# Fitting a minibinder to a grass pentacotripeptide-repeat region

A surface rich in leucine and proline poses a chemical problem: it offers few charges or hydrogen-bonding side chains to hold a partner in a particular orientation. The site studied here, on the pentacotripeptide-repeat region of a PRORP domain-containing protein from the grasses (Poaceae), was such a surface, with helices and loops bearing only occasional histidine and arginine.

Target sequence: MPTLTPAFALLTVIRHHPLRPSPLPLATPLLGHLLSRRRAREAASVVRWLCRPDSPQRPDSATFAVAVAGLCRLEDPRNALAALREMAMDGIRISAKLRESVRDAMLQDARIEEAWALEAAMKQPDAGKLVELVQKLLEEWED

Starting sequence of the 73-residue binder: DVSDLVSIDFLKALQMLVKASNSGNVKEFREVRRYISSLGDLSEPVKRLLKEFLKLFIELFNDDDDDDFFDDD

Co-folded model of the target and the binder:
């Protein structure tokens, strides 16, 4: 299993480059390929890296959608919800297809009430209830 | 080295890497590797970092364990 150390080293070099190029043109295909190779933990770490408070460039709508949908498909609802929370905090609209992916992942995890609550919250124009609900779920899953 | 990072050759190598990463074509990764190896303005540590990133992408594209593709020192 290759480590992500060289990837984060290069992305960090890009982050501090004087001409300020975006890391997303490299990070987004990296994320997609990690997901296609079923590397859910590594994909989640790329999302977290992009979402750090000192990051000059957070994921865009397409990057978040790929991450959330991919983590749902890999049956990693904890990391999918962590990415969804960041997406919601940025005010990015959550498509009907992505809402279905999140709902289905929660149903597959036998969390029926949470699946419906999340779907309802994702339909709201204000992200506050969604962020609160996801935060509560993530806290319940920590042990 | 910061001066290596501001060079036009570094930015061009980065752009070629992005293009190859989106295509998934192993031939394009070989072209990027050859270009990076030919650059006189980049230090060996910067060249090695770019090549290590290339190797990571090729491993993610392929199921095969083909370490001979990037025979680096």

All structures and binding outcomes were computed predictions, and none was measured experimentally. The starting binder could not be placed on the target with confidence. Each variant was made from, and compared with, the best design so far, called the parent sequence. All substitutions were in the binder.

## Val18Ile and Leu50Asp

Val18 in the first helix became isoleucine, and Leu50 in the third became aspartate. Neither had assignable contacts. The variant was expected to fall short of the parent sequence in binding and was discarded. Its placement remained uncertain, so contacts could not explain the loss or attribute it to either substitution.

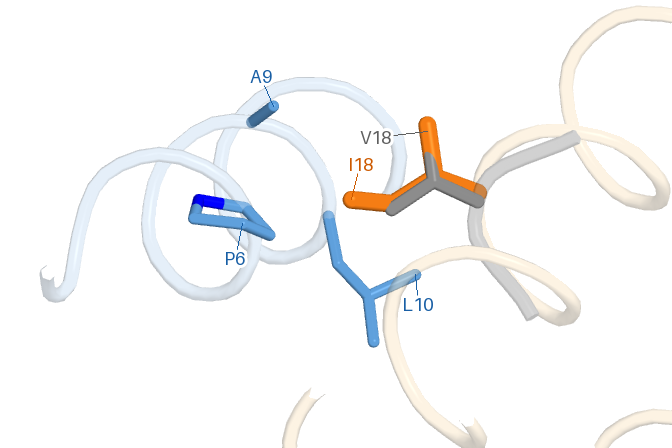
Val18Ile near target Pro6, Ala9 and Leu10, with the old binder superimposed on the new pose, the old side chain gray, the new one orange and target residues blue. In every panel, a dashed line is a polar contact in that particular model; the discussion ignores those that don't recur across predictions.

## Leu56Ala

Leu56, in the third helix and likewise without known partners, was shortened to alanine. Predicted affinity fell, and leucine was retained. There was still no reliable binding mode, although the loss of nonpolar surface was a plausible cause.

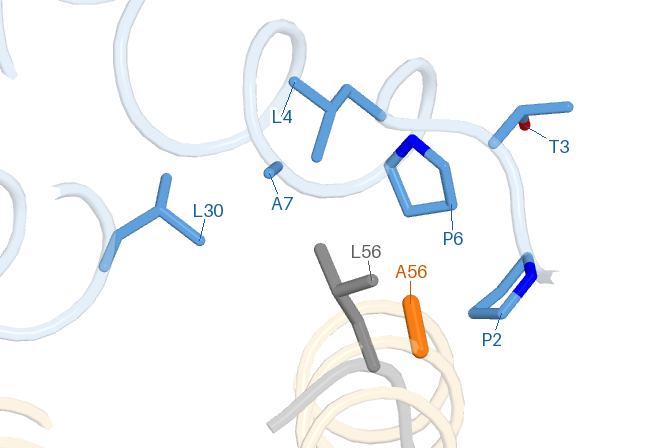
Leu56Ala with target Pro2, Leu4, Pro6 and Ala7.

## Ser21Leu

Ser21, a small polar residue in the first helix with no assignable contacts, became leucine. With this substitution in place, the target was predicted to be engaged better, and the variant became the parent sequence. A credible binding mode emerged, with Leu21 against target Leu26 and Pro29. Leucine probably anchored the helix by covering a nonpolar patch that serine was ill suited to bury.

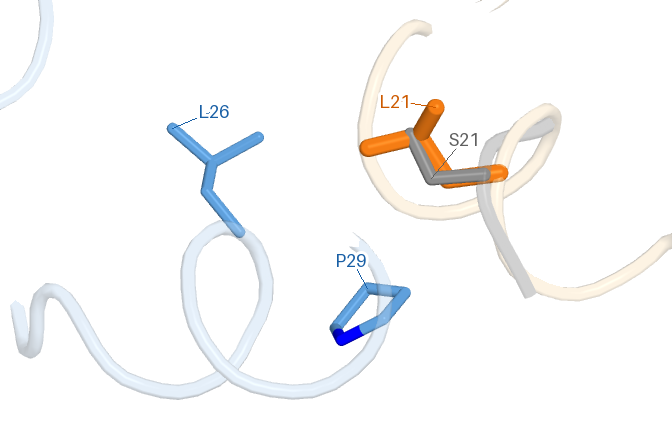
Ser21Leu with target Leu26 and Pro29.

## Leu60Phe

Leu60, in the third helix, touched target Met1 and Leu34 and formed a backbone hydrogen bond to target Arg37. With phenylalanine there, predicted recognition continued essentially unaltered, and leucine stayed. The ring kept the same partners, while binder Phe57 lost contact with target Pro29. Extra bulk apparently added nothing useful.

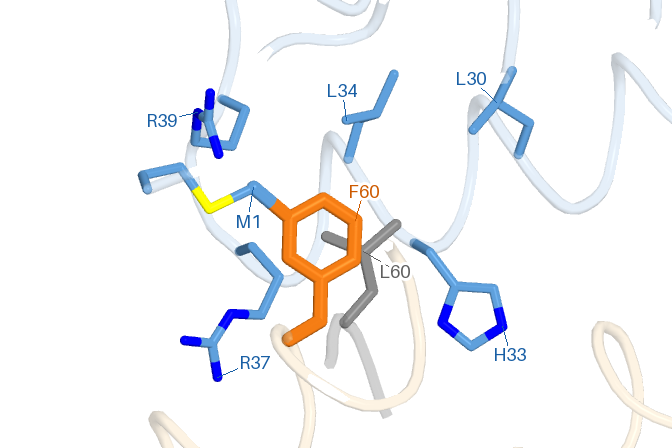
Leu60Phe with target Met1, Leu30, His33, Leu34 and Arg37.

## Leu21Met

Leu21, resting on target Leu26 and Pro29, was replaced by methionine. The computed outcome was a gain in binding, and the substitution was carried forward. Met21 kept those partners and also reached target Leu30, probably because its longer, flexible chain extended farther over the patch.

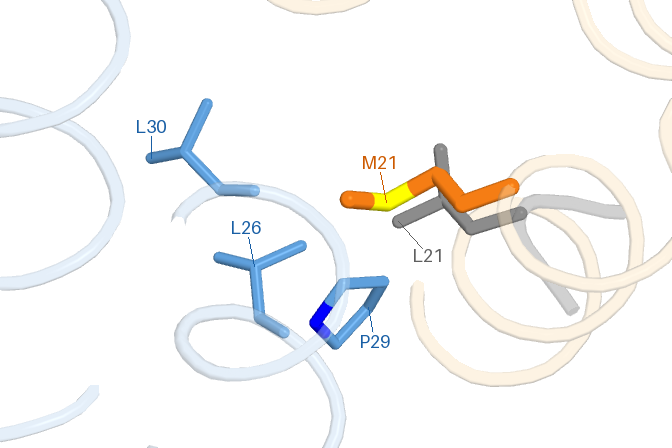
Leu21Met with target Leu26, Pro29 and Leu30.

## Phe61Val

Phe61, in the third helix, lay against target His33 and was changed to valine. The variant was expected to surpass the parent sequence and replaced it. Val61 still touched His33, while binder Leu60 gained target His33 and Arg37, and binder Leu17 gained target Leu26. Removing the ring may have let the helices settle closer.

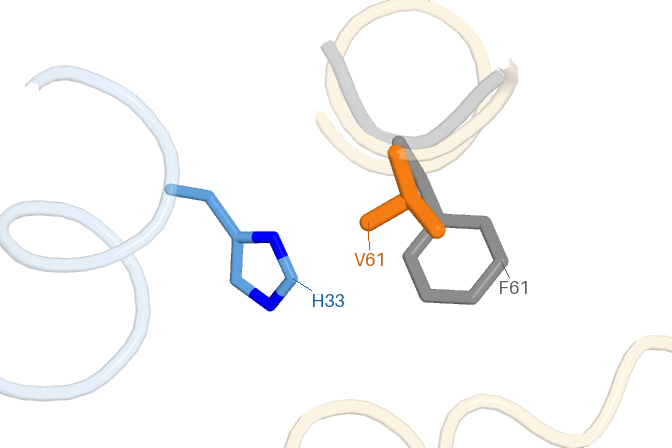
Phe61Val with target His33.

## Ser7Asp and Leu49Lys

Ser7 in the first helix, touching target Leu19, became aspartate. Leu49 in the third, touching target Pro6, Ala9 and Leu10, became lysine. Modelled affinity improved, and both were kept. Asp7 added target His17, Lys49 retained only target Ala9, and binder Leu56 gained target Pro6. Aspartate may have suited the polar histidine, and lysine can pack with its stem while keeping its charge in water, but their contributions could not be separated.

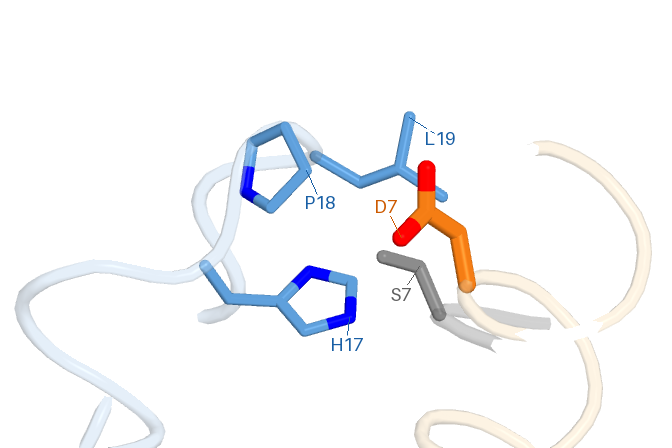
Ser7Asp with target His17, Pro18 and Leu19.

## Ser37Lys

Ser37, in the second helix, had no persistent target contact. With lysine in its place, the target was predicted to be engaged about as well as before, so serine remained. Lys37 found no partner either, consistent with a position outside the interface.

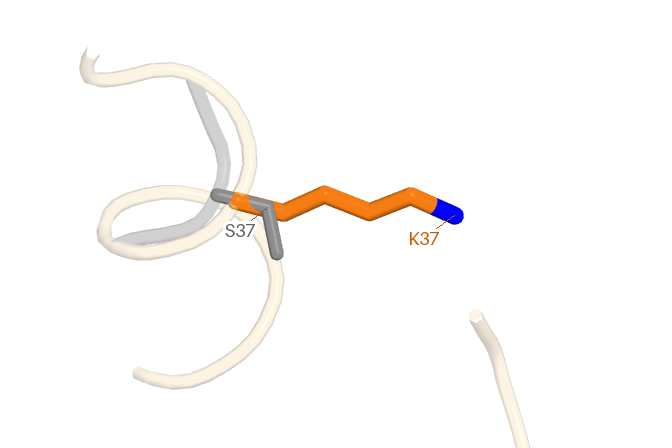
Ser37Lys, with no target residue close enough to be drawn.

## Glu52Asp and Asp64Glu

Two acidic residues of the third helix were exchanged: Glu52, which touched target Pro6, and Asp64, which had no steady partner. Computed recognition hardly changed, and neither substitution was adopted. Asp52 still reached Pro6 and Glu64 remained free, although binder Glu59 lost target Pro2. With charge conserved, these small changes in length seemed to matter little.

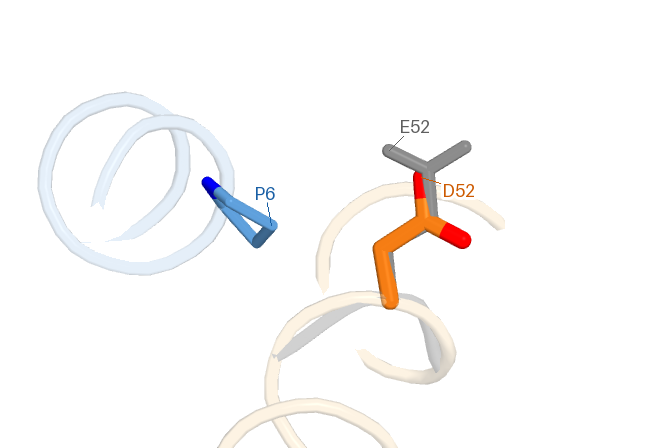
Glu52Asp with target Pro6.

## Phe53Tyr

Phe53, in the third helix, sat among target Ala7, Leu10, Leu26 and Leu30. Tyrosine added a hydroxyl to its ring. The predicted outcome was a large loss of binding, and the variant was rejected.

Tyr53 hydrogen-bonded to the backbone of target Leu26 but lost Leu30. Elsewhere, binder Phe57, Leu11 and Leu60 lost target Leu30, His17 and Met1, respectively. Binder Asp7 gained a hydrogen bond to target His17, Lys49 reached target Val13, and Phe57 reached target Pro29. Accommodating a hydroxyl in this nonpolar pocket probably cost more in displaced packing and shed water than the new interactions repaid.

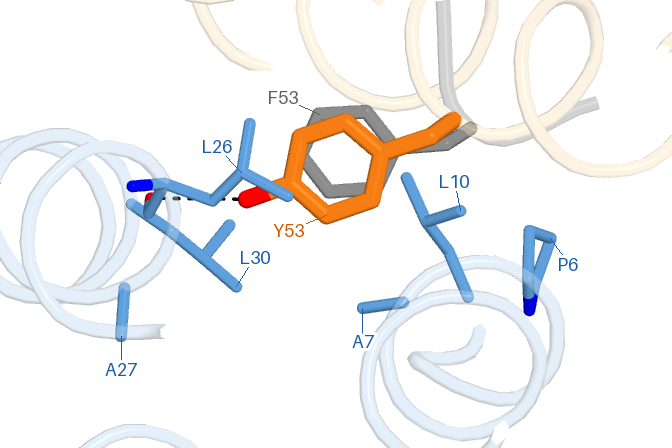
Phe53Tyr with target Ala7, Leu10, Leu26 and Leu30.

## Leu17Val and Val18Phe

In the first helix, Leu17 touched target Leu26, and Val18 touched target Pro25 and Leu26. With valine at 17 and phenylalanine at 18, the variant was expected roughly to equal the parent sequence, which was retained. Val17 lost its contact, while Phe18 kept its predecessor's partners. Binder Phe57 gained target Pro29, and Leu60 lost target Met1. The changes may have offset one another, or each may have mattered little.

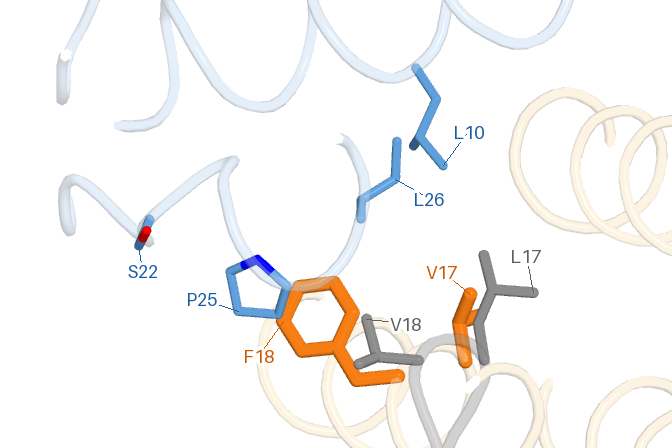
Leu17Val and Val18Phe with target Leu10, Ser22, Pro25 and Leu26.

## Leu56Gln

Leu56, by now nestled among target Pro2, Leu4, Pro6 and Ala7, was replaced by glutamine. Predicted affinity dropped sharply, and leucine stayed. The binder could no longer be placed reliably. Glutamine is similar in size, but its amide probably could not be satisfied among nonpolar neighbors. Together with the earlier alanine result, this suggested a need for both bulk and hydrophobicity.

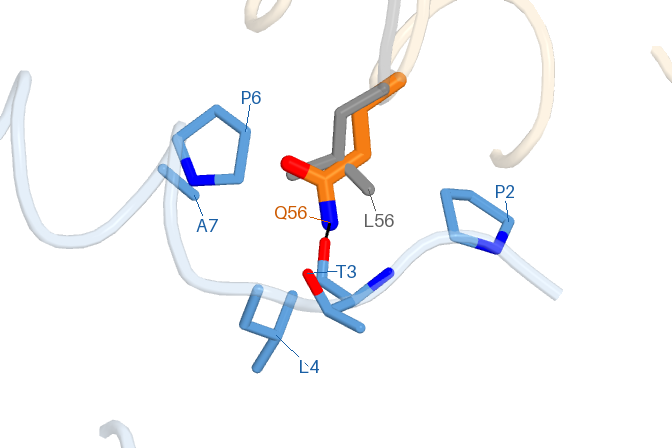
Leu56Gln with target Pro2, Thr3, Leu4, Pro6 and Ala7.

## Leu5Lys, Glu59Leu and Val61Ile

This variant combined substitutions at Leu5, which had no steady partner, Glu59, which touched target Pro2, and Val61, which by now only grazed target His33 and Arg37. The target was predicted to be engaged better, and all three were carried forward.

Lys5 remained free, and Leu59 lay on Pro2. Ile61 packed against His33 and formed a backbone hydrogen bond to Arg37, while binder Lys49 gained target Val13. Leucine plausibly suited proline's ring better than glutamate did, and isoleucine may have filled space left by valine without phenylalanine's bulk. No substitution could be credited individually.

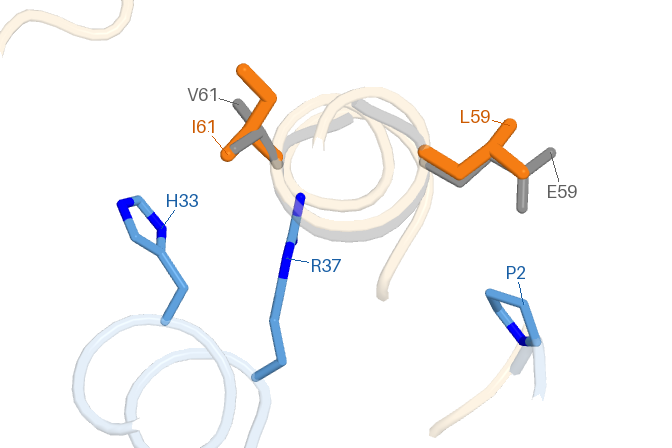
Val61Ile and Glu59Leu with target Pro2, His33 and Arg37.

## Leu11Met

Leu11, in the first helix, met the target loop at His17, Leu19 and Pro21. With methionine there, modelled recognition stayed about the same, and leucine was kept. Met11 preserved those contacts, and binder Leu14 gained target Pro21. Either side chain apparently fitted the loop.

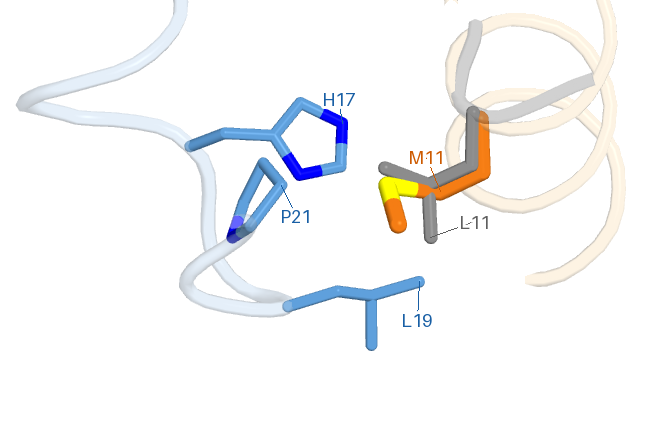
Leu11Met with target His17, Leu19 and Pro21.

## Asn62Gly

Asn62, in the third helix, only brushed target Arg37 and was replaced by glycine. The computed outcome was no real change in binding, and asparagine remained. The marginal contact persisted, although binder Leu60 lost target Met1. The asparagine side chain seemed to contribute little.

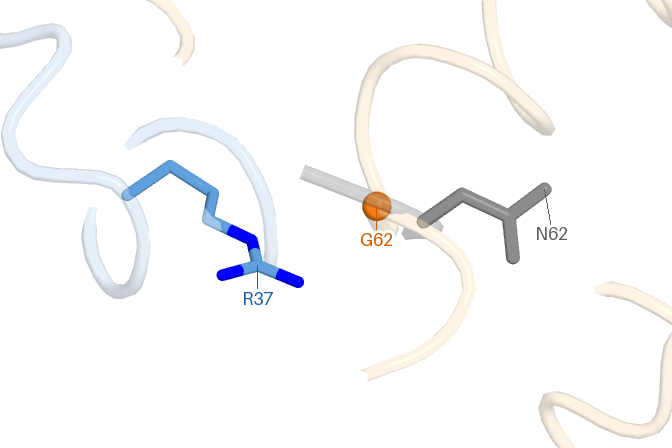
Asn62Gly with target Arg37.

## Leu11Trp

Leu11, still against target His17, Leu19 and Pro21, was enlarged to tryptophan. The variant was expected to fall short of the parent sequence and was discarded. Trp11 kept Leu19 and Pro21 but lost His17, while binder Leu14 again gained target Pro21. The rigid indole probably followed the loop less well than leucine or methionine.

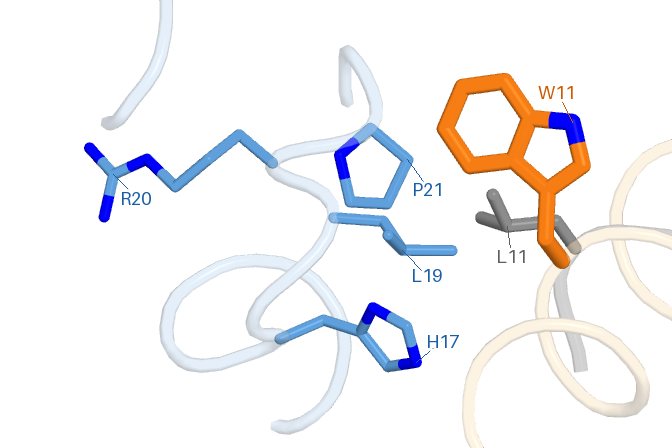
Leu11Trp with target His17, Leu19, Arg20 and Pro21.

## The resulting design

The best design overall carried Leu5Lys, Ser7Asp, Ser21Met, Leu49Lys, Glu59Leu and Phe61Ile relative to the start. It was predicted to bind far better, through a confidently modelled interface.

Final sequence: DVSDKVDIDFLKALQMLVKAMNSGNVKEFREVRRYISSLGDLSEPVKRKLKEFLKLFILLINDDDDDDFFDDD

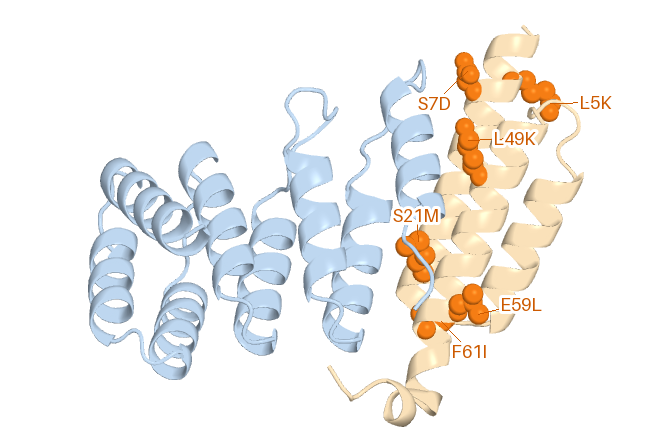
The final complex, with the target pale blue, the binder pale orange and side chains that differ from the start as orange spheres.

## What the predictions favored at this site

The predictions favored nonpolar packing by the binder's first and third helices. The clearest preferences were phenylalanine at 53, against target Ala7, Leu10, Leu26 and Leu30; leucine at 56, beside the target's N-terminus; and a long hydrophobic residue at 21, where methionine did best.

Leucine or methionine suited position 11, leucine or phenylalanine suited 60, and a branched aliphatic residue suited 61. Binder Phe10, Leu14, Leu17, Val18, Leu50, Phe57 and Leu59 extended the nonpolar face, although none was tested alone. Charge was accommodated at 7, 49 and 52, while the substitutions tried at 37, 62 and 64 made little apparent difference.

The predictions argued against polar groups at 53 and 56, even a hydroxyl that formed a hydrogen bond. They also disfavored small residues at 21 and 56, tryptophan at 11 and phenylalanine at 61.